The target was the DUF4974 domain-containing protein from Butyricimonas faecalis.

Target sequence: MVYNEVEVPRGGEFDLILADGTTVWLNAGSKLRYPVEFVGKERRVFLEGEAYFAVAKDAGMPFRVEILQQTVEVLGTEFNVSGYTDEATIYTTLVTGKVKVATDSGENMILAPGEQSMLDCRDGHLDKREVDVEKVIAWKKGMFILEEQTLEQIMQKFARWYDMEIVYRDKELKDIVFKGVVPRYAELGEVLNILEKTNEVKFDIEERTVIVFK

Starting nanobody, numbered sequentially along the chain: EVQLLESGGGLVQPGGSLRLSCAASGRPFRSYIIGWFRQAPGKGREFVATITNVIGTTYYGDSVKGRFTISRDNSKNTAYLQMNSLRAEDTAVYYCAAAVILTNPNNMESDVDYWGQGTQVTVSS

Modelled complex:
């Protein structure tokens, strides 16, 4: 089997069409390994990071995404999956169709549209919740939706998109929870200023490093 | 839980090659990011290499880049460090390491959940 590999750098994004007609959107800092042609009994790809998949329908040849400790299996669906190596949780969100999520530890579940699975990589626990799908895929539409995320989660997204390093002067700042929407294509300083207006945190930008303090 | 056991160390001449192995017991090996570290006498522990669990993305310390290759075989629960063009300064105890999360790919030391016992590599004429 001959494989291609796409690596999207920090600060970048990329989309491509696979040999079966499946479209994949890759977020910043993501890597996809996929065969030049799908042969045999399955369509299998390997992912690190975050991607949106619009999988071409083929009931006879399941499509599988391997990401960290998880495999996502579909026959022809639209879904988002996020599993960065620097984060503890893998998220799989179903937009249309049906998804089976399976873990290396043997757990599995089926998702319906509007549901999101959450796999905790430290203990292998797989759970599910209902979500607003439009908020999950907002990154494709040029928005960061911060819905009750911790500062640590928010800054990881910014670090990847703006290609920055993050330094916390006080580790307790990581747990501050934010709510709101910021434009993805705005400059980093503008986005950080929005967060500073809450009076809970301050930022200083030194070259490629964002310093987080009170 | 995982236990890591290194092997393949020994005495080798400058310019030679050696392959280290890290055998894992206690499943699941596939769930871990694997790294190699080394510690020369009288020095601190130095990051050597990291390999991620699915894509197999590799990162190397500057002193070994281009000479060492990390790899893994999840079906055998084993990781490898191929060391080529060895130099006297490569003399050290080499440690295998495992982590669930990789926050610093250029030095995974703070991310390490499990350490191996180490295997000695000596480069000497």
């Amino acid at each position: 089997m001959v494989y291609n590999e796409v690596e999207v750098p920090r600060g970048g994004e990329f989309d491509l069409i696979l040999a079966d007609g499946t479209t994949v959107w890759l977020n910043a800092g993501s890597k996809l390994r996929y065969p030049v042609e799908f042969v045999g009994k399955e369509r299998r790809v390997f992912l690190e990071g975050e991607a949106y998949f619009a999988v071409a329908k083929d009931a006879g040849m399941p499509f599988r995404v391997e990401i960290l400790q998880q495999t996502v299996e579909v026959l022809g669906t639209e879904f988002n999956v996020s599993g960065y190596t620097d984060e503890a949780t893998i998220y799989t969100t179903l937009v249309t169709g049906k998804v089976k999520v399976a873990t290396d530890s043997g757990e599995n579940m089926i998702l319906a549209p509007g549901e999101q699975s959450m796999l905790d990589c430290r203990d292998g626990h797989l759970d599910k919740r209902e979500v607003d799908v439009e908020k999950v895929i907002a990154w494709k539409k040029g928005m960061f939706i911060l819905e009750e995320q911790t500062l640590e989660q928010i800054m990881q997204k910014f670090a990847r998109w703006y290609d920055m390093e993050i330094v916390y002067r006080d580790k307790e700042l990581k747990d501050i929870v934010f709510k709101g929407v910021v434009p993805r294509y705005a400059e980093l300083g503008e986005v950080l200023n929005i967060l500073e207006k809450t009076n809970e945190v301050k930022f200083d930008i030194e070259e490629r490093t964002v310093i987080v303090f009170k | 839980e995982v236990q890591l056991l290194e092997s393949g160390g020994g005495l080798v001449q400058p310019g030679g090659s050696l392959r280290l192995s890290c055998a894992a017991s206690g499943r699941p090996f596939r769930s871990y990011i694997i790294g190699w570290f080394r510690q020369a006498p009288g020095k601190g522990r130095e990051f050597v290499a990291t390999i991620t669990n699915v894509i197999g993305t590799t990162y190397y310390g500057d002193s070994v880049k281009g000479r060492f290759t990390i790899s893994r075989d999840n079906s055998k629960n084993t990781a490898y460090l191929q060391m080529n063009s060895l130099r006297a300064e490569d003399t050290a105890v080499y440690y295998c390491a495992a982590a669930v999360i990789l926050t610093n790919p250029n030095n995974m030391e703070s991310d390490v959940d499990y350490w191996g016992q180490g295997t000695q590599v000596t480069v000497s004429s």

Nothing was measured, and all structures and outcomes came from computational prediction.

The first step changed the binder's leucine 102 to tyrosine in CDR3, where the leucine made a backbone-to-backbone hydrogen bond with target Thr85. The predicted outcome was a decline in binding. No reliable pose emerged, perhaps because the rigid ring was hard to fit beside that bond.

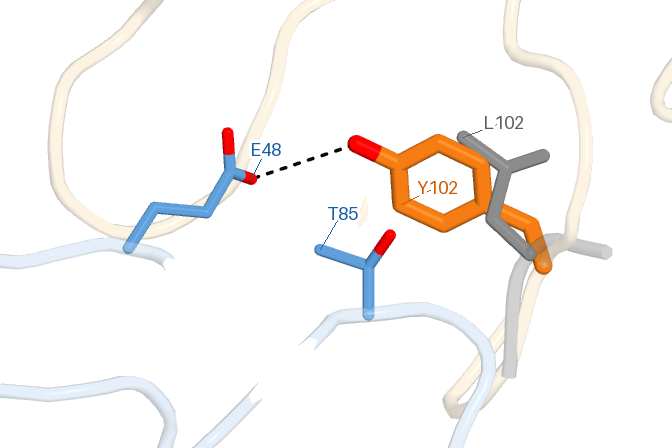
Leucine 102 to tyrosine near target Glu48 and Thr85, with the old side chain gray, the new one orange and target residues blue. In every panel, a dashed line is a polar contact in that particular model; a bond that most other predictions lack is treated as absent in the text.

Next came isoleucine 101 to aspartate, at a CDR3 residue that lay against target Asp86, Glu87, Ala88 and Arg122. The target was predicted to be bound far worse than by the parent sequence. The binder could not be placed with confidence, plausibly because the new carboxylate was repelled by the two acidic neighbors.

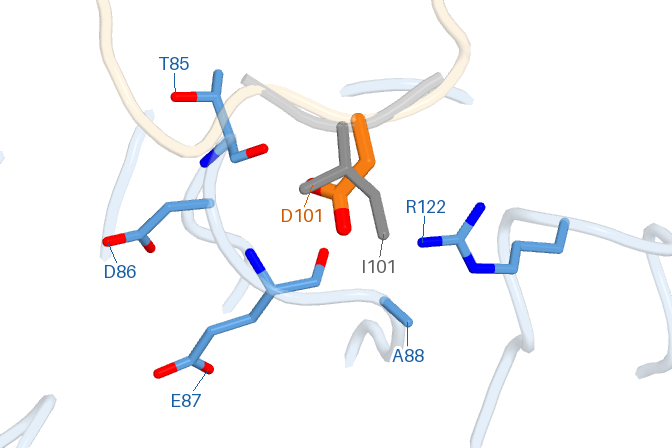
Isoleucine 101 to aspartate, overlaid on the parent pose, with target Asp86, Glu87 and Arg122.

In CDR2, asparagine 53 to isoleucine altered a residue resting on target Leu68. The expectation was that binding stayed about the same. Isoleucine touched the same leucine, so extra hydrophobicity apparently added little, and the asparagine was retained.

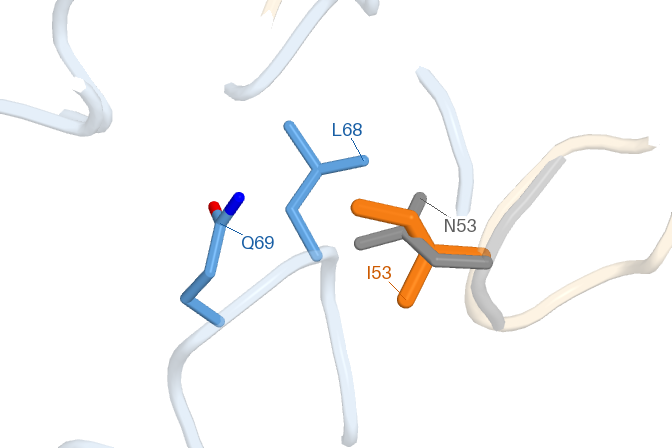
Asparagine 53 to isoleucine beside target Leu68 and Gln69.

Leucine 102 to glutamine revisited the backbone link to target Thr85. The computed call was that binding was flat. The hydrogen bond survived, although binder Val54 lost contact with target Glu66. A main-chain bond can probably accept various flexible side chains, but the mutation was not adopted.

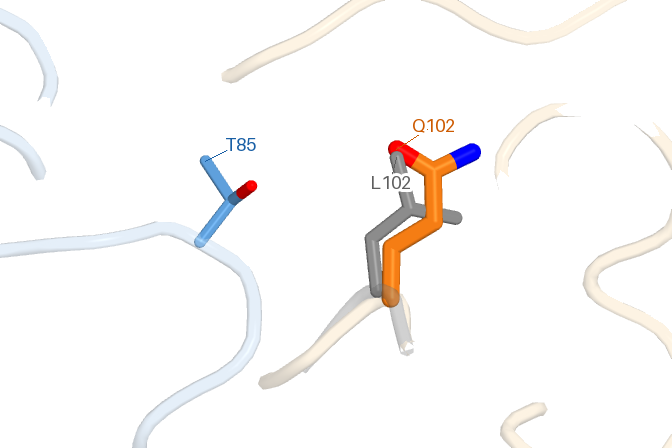
Leucine 102 to glutamine beside target Thr85.

The following step made isoleucine 101 to arginine, again facing target Asp86, Glu87, Ala88 and Arg122. Carrying it, the binder was predicted to bind much like the parent sequence, which stayed in place. Arginine only grazed target Thr85, Asp86 and Glu87, while binder Asn53 gained a hydrogen bond to the backbone of target Leu68. Positive charge near the acidic loop may have offset the lost packing.

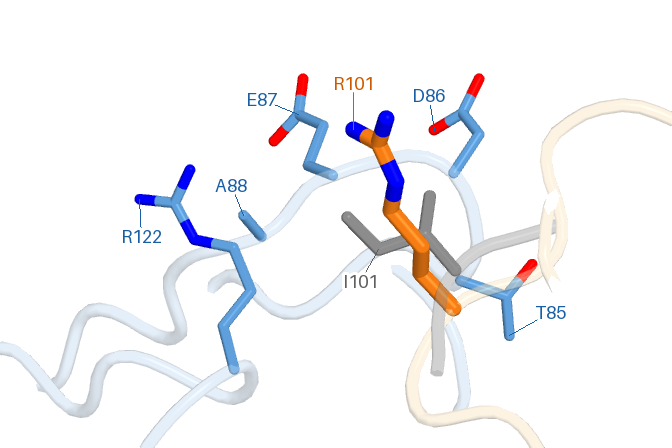
Arginine in place of isoleucine 101, near target Asp86, Glu87 and Arg122.

Arginine 30 to tyrosine replaced a CDR1 residue that formed salt bridges with target Glu66 and Asp104. With this mutation, the modelled binder held the target far less avidly. It found no dependable pose, probably because the acidic pair was left without a positive partner.

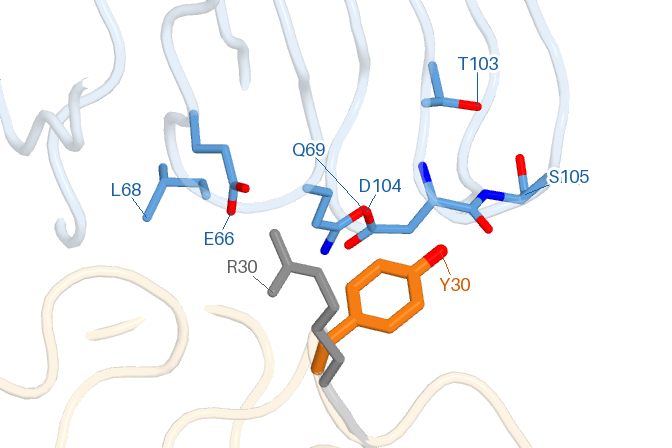
Arginine 30 to tyrosine, overlaid on the parent pose, with target Glu66 and Asp104.

Valine 54 to tyrosine followed in CDR2. The valine sat against target Phe46, Glu66 and Leu68, with a backbone hydrogen bond to target Arg33. The predicted result was a steep decline in binding. The pose became uncertain, suggesting that a broad ring did not fit among these neighbors.

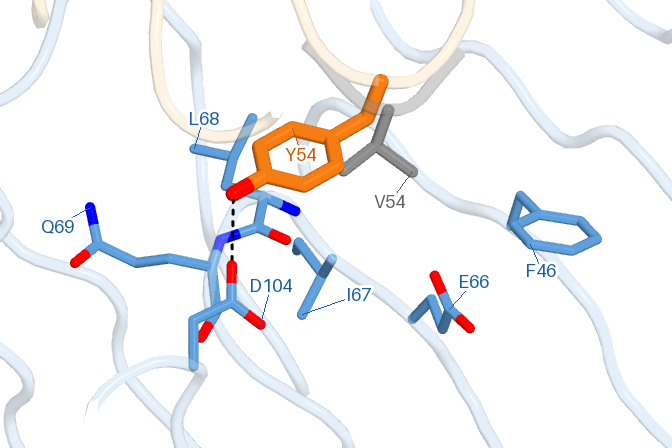
Valine 54 to tyrosine among target Phe46, Glu66 and Leu68.

One step combined threonine 57 to tryptophan with isoleucine 101 to phenylalanine. The CDR2 threonine hydrogen-bonded to target Lys31 and Glu48, and the isoleucine lay on the target's Asp86 to Ala88 loop and Arg122. The target was expected to be bound much more weakly than by the parent sequence. No convincing pose was found. Lost hydrogen bonds or crowding by either ring could have been responsible, and the mutations could not be judged separately.

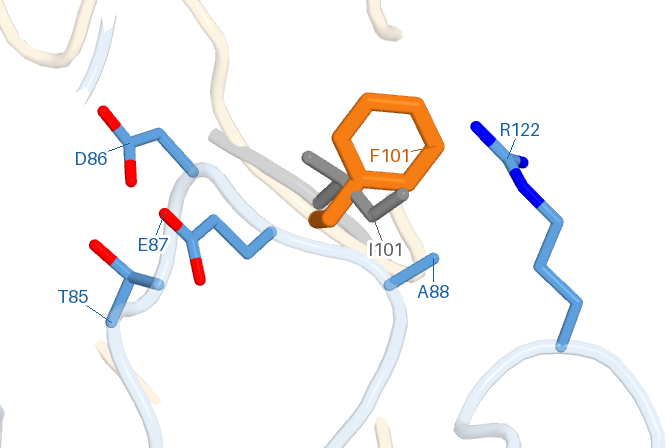
Isoleucine 101 to phenylalanine, overlaid on the parent pose, with target Asp86, Glu87, Ala88 and Arg122.

Tyrosine 59 to aspartate changed a CDR2 residue that merely brushed target Lys31. The prediction was that it weakened binding. Aspartate made no lasting contact with the target, despite the nearby positive charge. So small a contact change did not explain the decline.

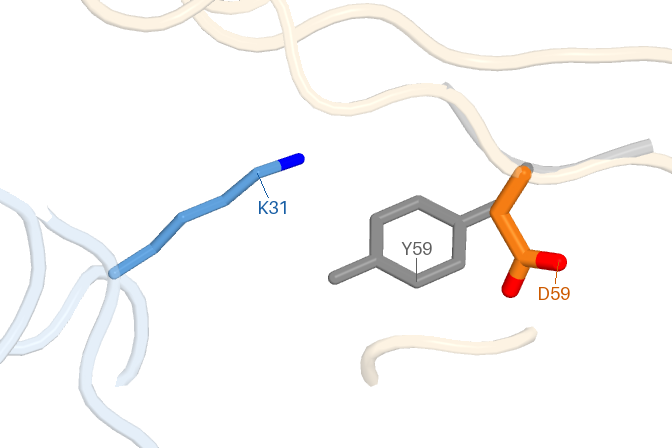
Tyrosine 59 to aspartate near target Lys31.

Serine 31 to glycine removed a CDR1 side chain lying against target Gln69. Predicted binding came out level. Glycine hydrogen-bonded to Gln69 through its backbone, perhaps trading one modest contact for another, and the parent sequence kept its serine.

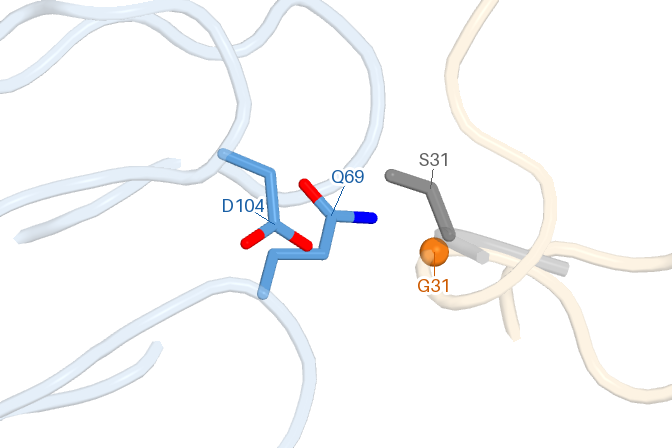
Serine 31 to glycine near target Gln69 and Asp104.

Valine 100 to phenylalanine enlarged a CDR3 residue packed against target Cys121 and Arg122. Carrying this mutation, the binder was predicted to bind far better, and it became the parent sequence. Phenylalanine kept both partners, and binder Arg27 gained hydrogen bonds to target Gln69 and the backbone of Cys121 and Arg122, while binder Val54 lost touch with target Glu66. The ring probably covered this surface more fully and helped settle CDR1 beside it.

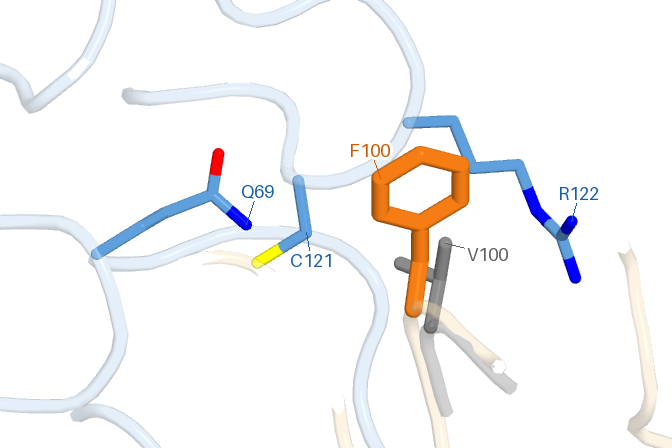
Valine 100 to phenylalanine with target Gln69, Cys121 and Arg122.

Threonine 57 to serine was then paired with phenylalanine 100 to valine. In the new parent sequence, the threonine only skimmed target Lys31 and Glu48, while the phenylalanine rested on target Cys121 and Arg122. The modelled binder may well have gripped the target less avidly. Serine hydrogen-bonded to target Lys31 and valine kept the ring's partners. Binder Ser31 gained hydrogen bonds to target Gln69 and Asp104, but binder Arg30 lost those to the backbone of target Leu68 and Gln70. Given the preceding step, losing the ring was the likelier cause, though serine was never tested alone.

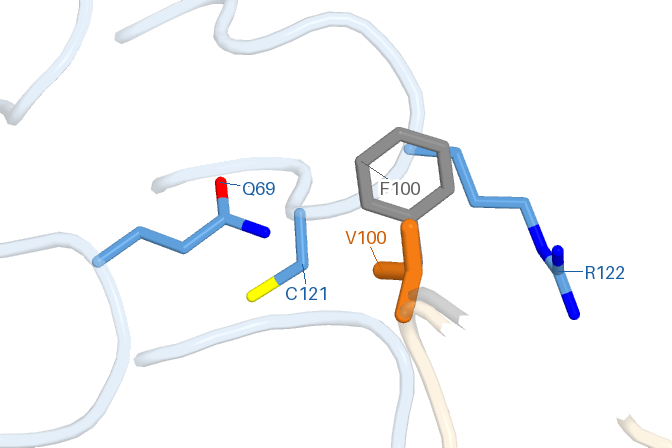
Phenylalanine 100 to valine with target Gln69, Cys121 and Arg122.

Arginine 30 to serine shortened a residue that now bridged target Glu66 and Asp104 and hydrogen-bonded to target Thr71 and the backbone of Leu68 and Gln70. The computed outcome was a large drop in binding. Serine kept only a hydrogen bond to Asp104, and binder Thr57 gained one to target Glu48. As with tyrosine here, the acidic pocket seemed to miss its positive charge.

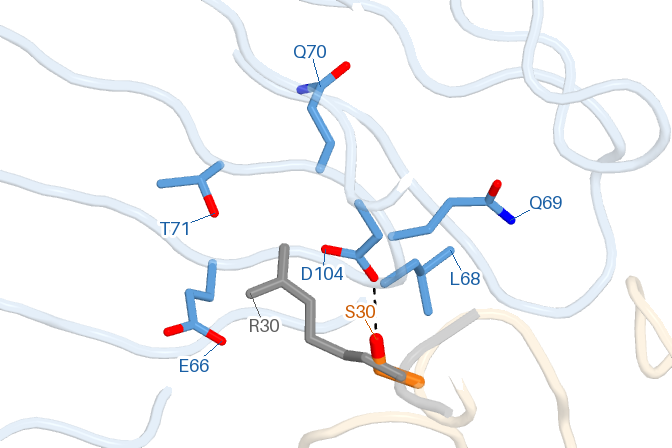
Arginine 30 to serine with target Glu66, Leu68, Gln70, Thr71 and Asp104.

Arginine 27 to glycine removed the CDR1 side chain that hydrogen-bonded to target Gln69 and the backbone of Cys121 and Arg122. Following this mutation, the target was predicted to be bound far worse. No trustworthy pose remained. The arginine had probably tied two target loops to the binder, and glycine may also have loosened CDR1.

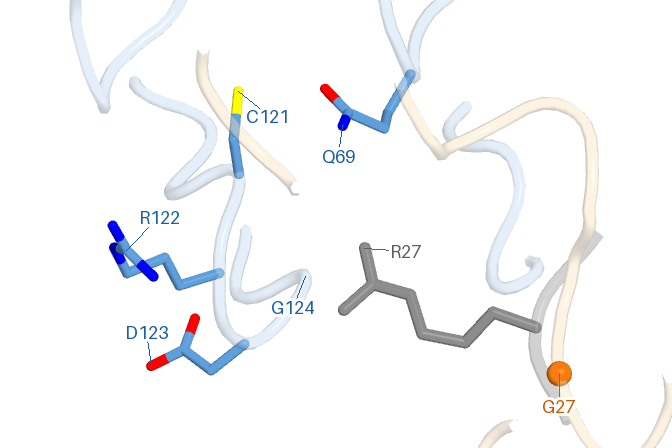
Arginine 27 to glycine near target Gln69, Cys121 and Arg122.

In CDR3, threonine 103 to arginine lengthened a residue that scarcely reached target Asp86. The expectation was that it strengthened binding, and it joined the parent sequence. Arginine hydrogen-bonded to the backbone of Asp86, though binder Arg30 stopped packing against target Asp104. Greater reach and a positive charge likely suited this acidic loop.

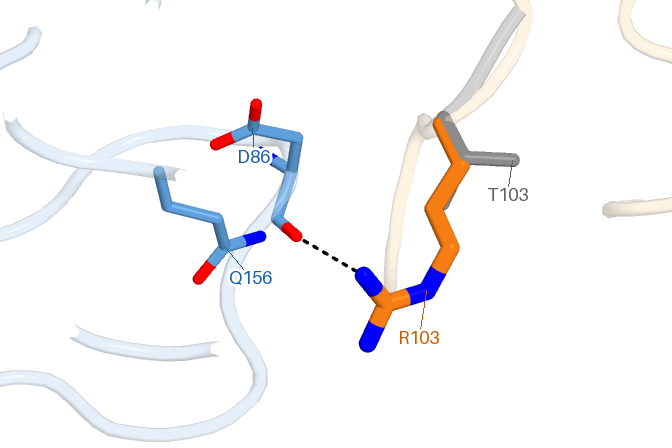
Threonine 103 to arginine near target Asp86 and Gln156.

Arginine 30 to serine was next combined with valine 54 to lysine. The arginine occupied the target's Glu66 and Asp104 pocket, while the valine touched target Phe46 and Leu68 and bonded through its backbone to Arg33. The predicted call was that binding went up, and both mutations entered the parent sequence. Serine hydrogen-bonded to Asp104. Lysine gave up the Phe46 and Arg33 contacts but took over both salt bridges and the hydrogen bonds to the backbone of target Leu68 and Gln70.

Because serine alone had fared badly, the lysine probably rescued it by supplying the charge from CDR2, its slender chain fitting where tyrosine had not. Lysine was never tried with Arg30 still present.

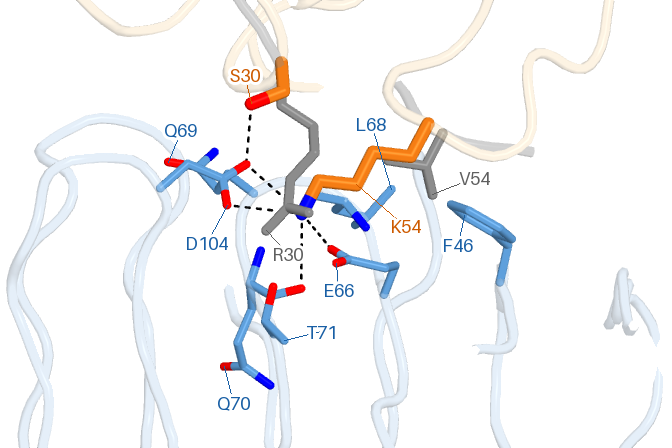
Valine 54 to lysine and arginine 30 to serine around target Glu66, Leu68, Gln70 and Asp104.

Isoleucine 55 to lysine altered a CDR2 residue nestled against target strand residues Lys31, Leu32, Arg33, Phe46, Leu47 and Glu48, with a backbone hydrogen bond to Arg33. Carrying it, the binder was computed to bind far worse than the parent sequence. It adopted a different pose, in which the lysine formed a salt bridge with target Glu190 and a backbone hydrogen bond to Glu187. The original site probably could not accept a positive charge between Lys31 and Arg33.

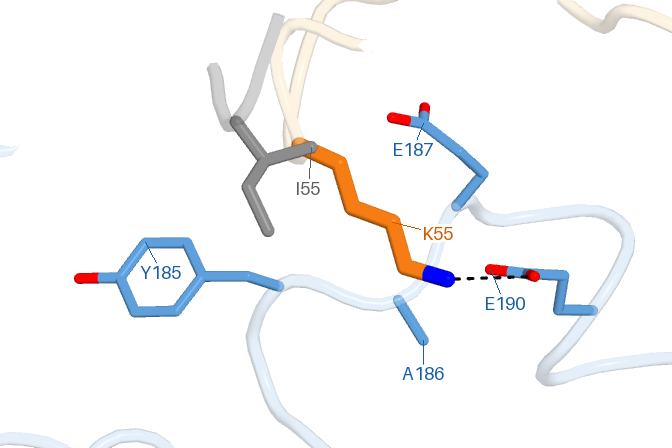
Isoleucine 55 to lysine, with the parent binder overlaid on the variant's pose, near target Glu187 and Glu190.

Proline 28 to threonine changed a CDR1 residue lying against target Asp104 and Ser105. With it, the binder may well have bound less avidly, according to the prediction. Threonine still touched Asp104 and hydrogen-bonded to its backbone, but lost Ser105. That contact, or proline's stiffening of the loop, may have been worth more than the new bond.

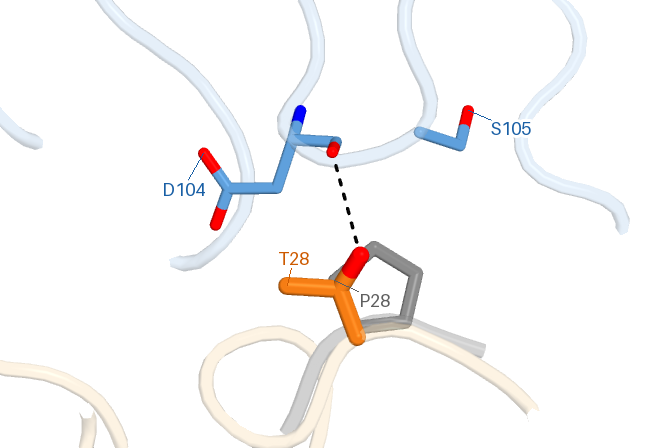
Proline 28 to threonine beside target Asp104 and Ser105.

The best design overall carried valine 100 to phenylalanine, threonine 103 to arginine, arginine 30 to serine and valine 54 to lysine. It had a confidently modelled interface and was predicted to bind far better than the starting nanobody.

Final sequence: EVQLLESGGGLVQPGGSLRLSCAASGRPFSSYIIGWFRQAPGKGREFVATITNKIGTTYYGDSVKGRFTISRDNSKNTAYLQMNSLRAEDTAVYYCAAAFILRNPNNMESDVDYWGQGTQVTVSS

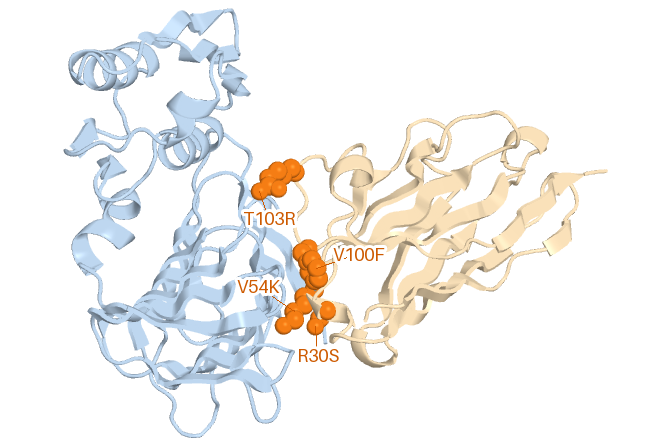
The final complex, with the target pale blue, the binder pale orange and side chains that differ from the start as orange spheres.

For this target, the predictions favored a long, positive side chain reaching the pocket at target Glu66 and Asp104, supplied by binder Arg30 or, better, by Lys54 alongside Ser30. They favored an aromatic ring at binder position 100 against target Cys121 and Arg122, with binder Arg27 hydrogen-bonding to the same loop and to target Gln69. They also favored hydrophobic Ile55 on the target's strands, Arg103 at target Asp86 and Pro28 against target Asp104 and Ser105. Binder Thr52 and Thr57 supplied hydrogen bonds to target Glu48, while positions 31 and 53 tolerated the substitutions tried.

The predictions disfavored leaving the acidic pocket without a positive partner, removing binder Arg27, or giving the binder aspartate at 59 or 101, lysine at 55, or tyrosine at 54 or 102.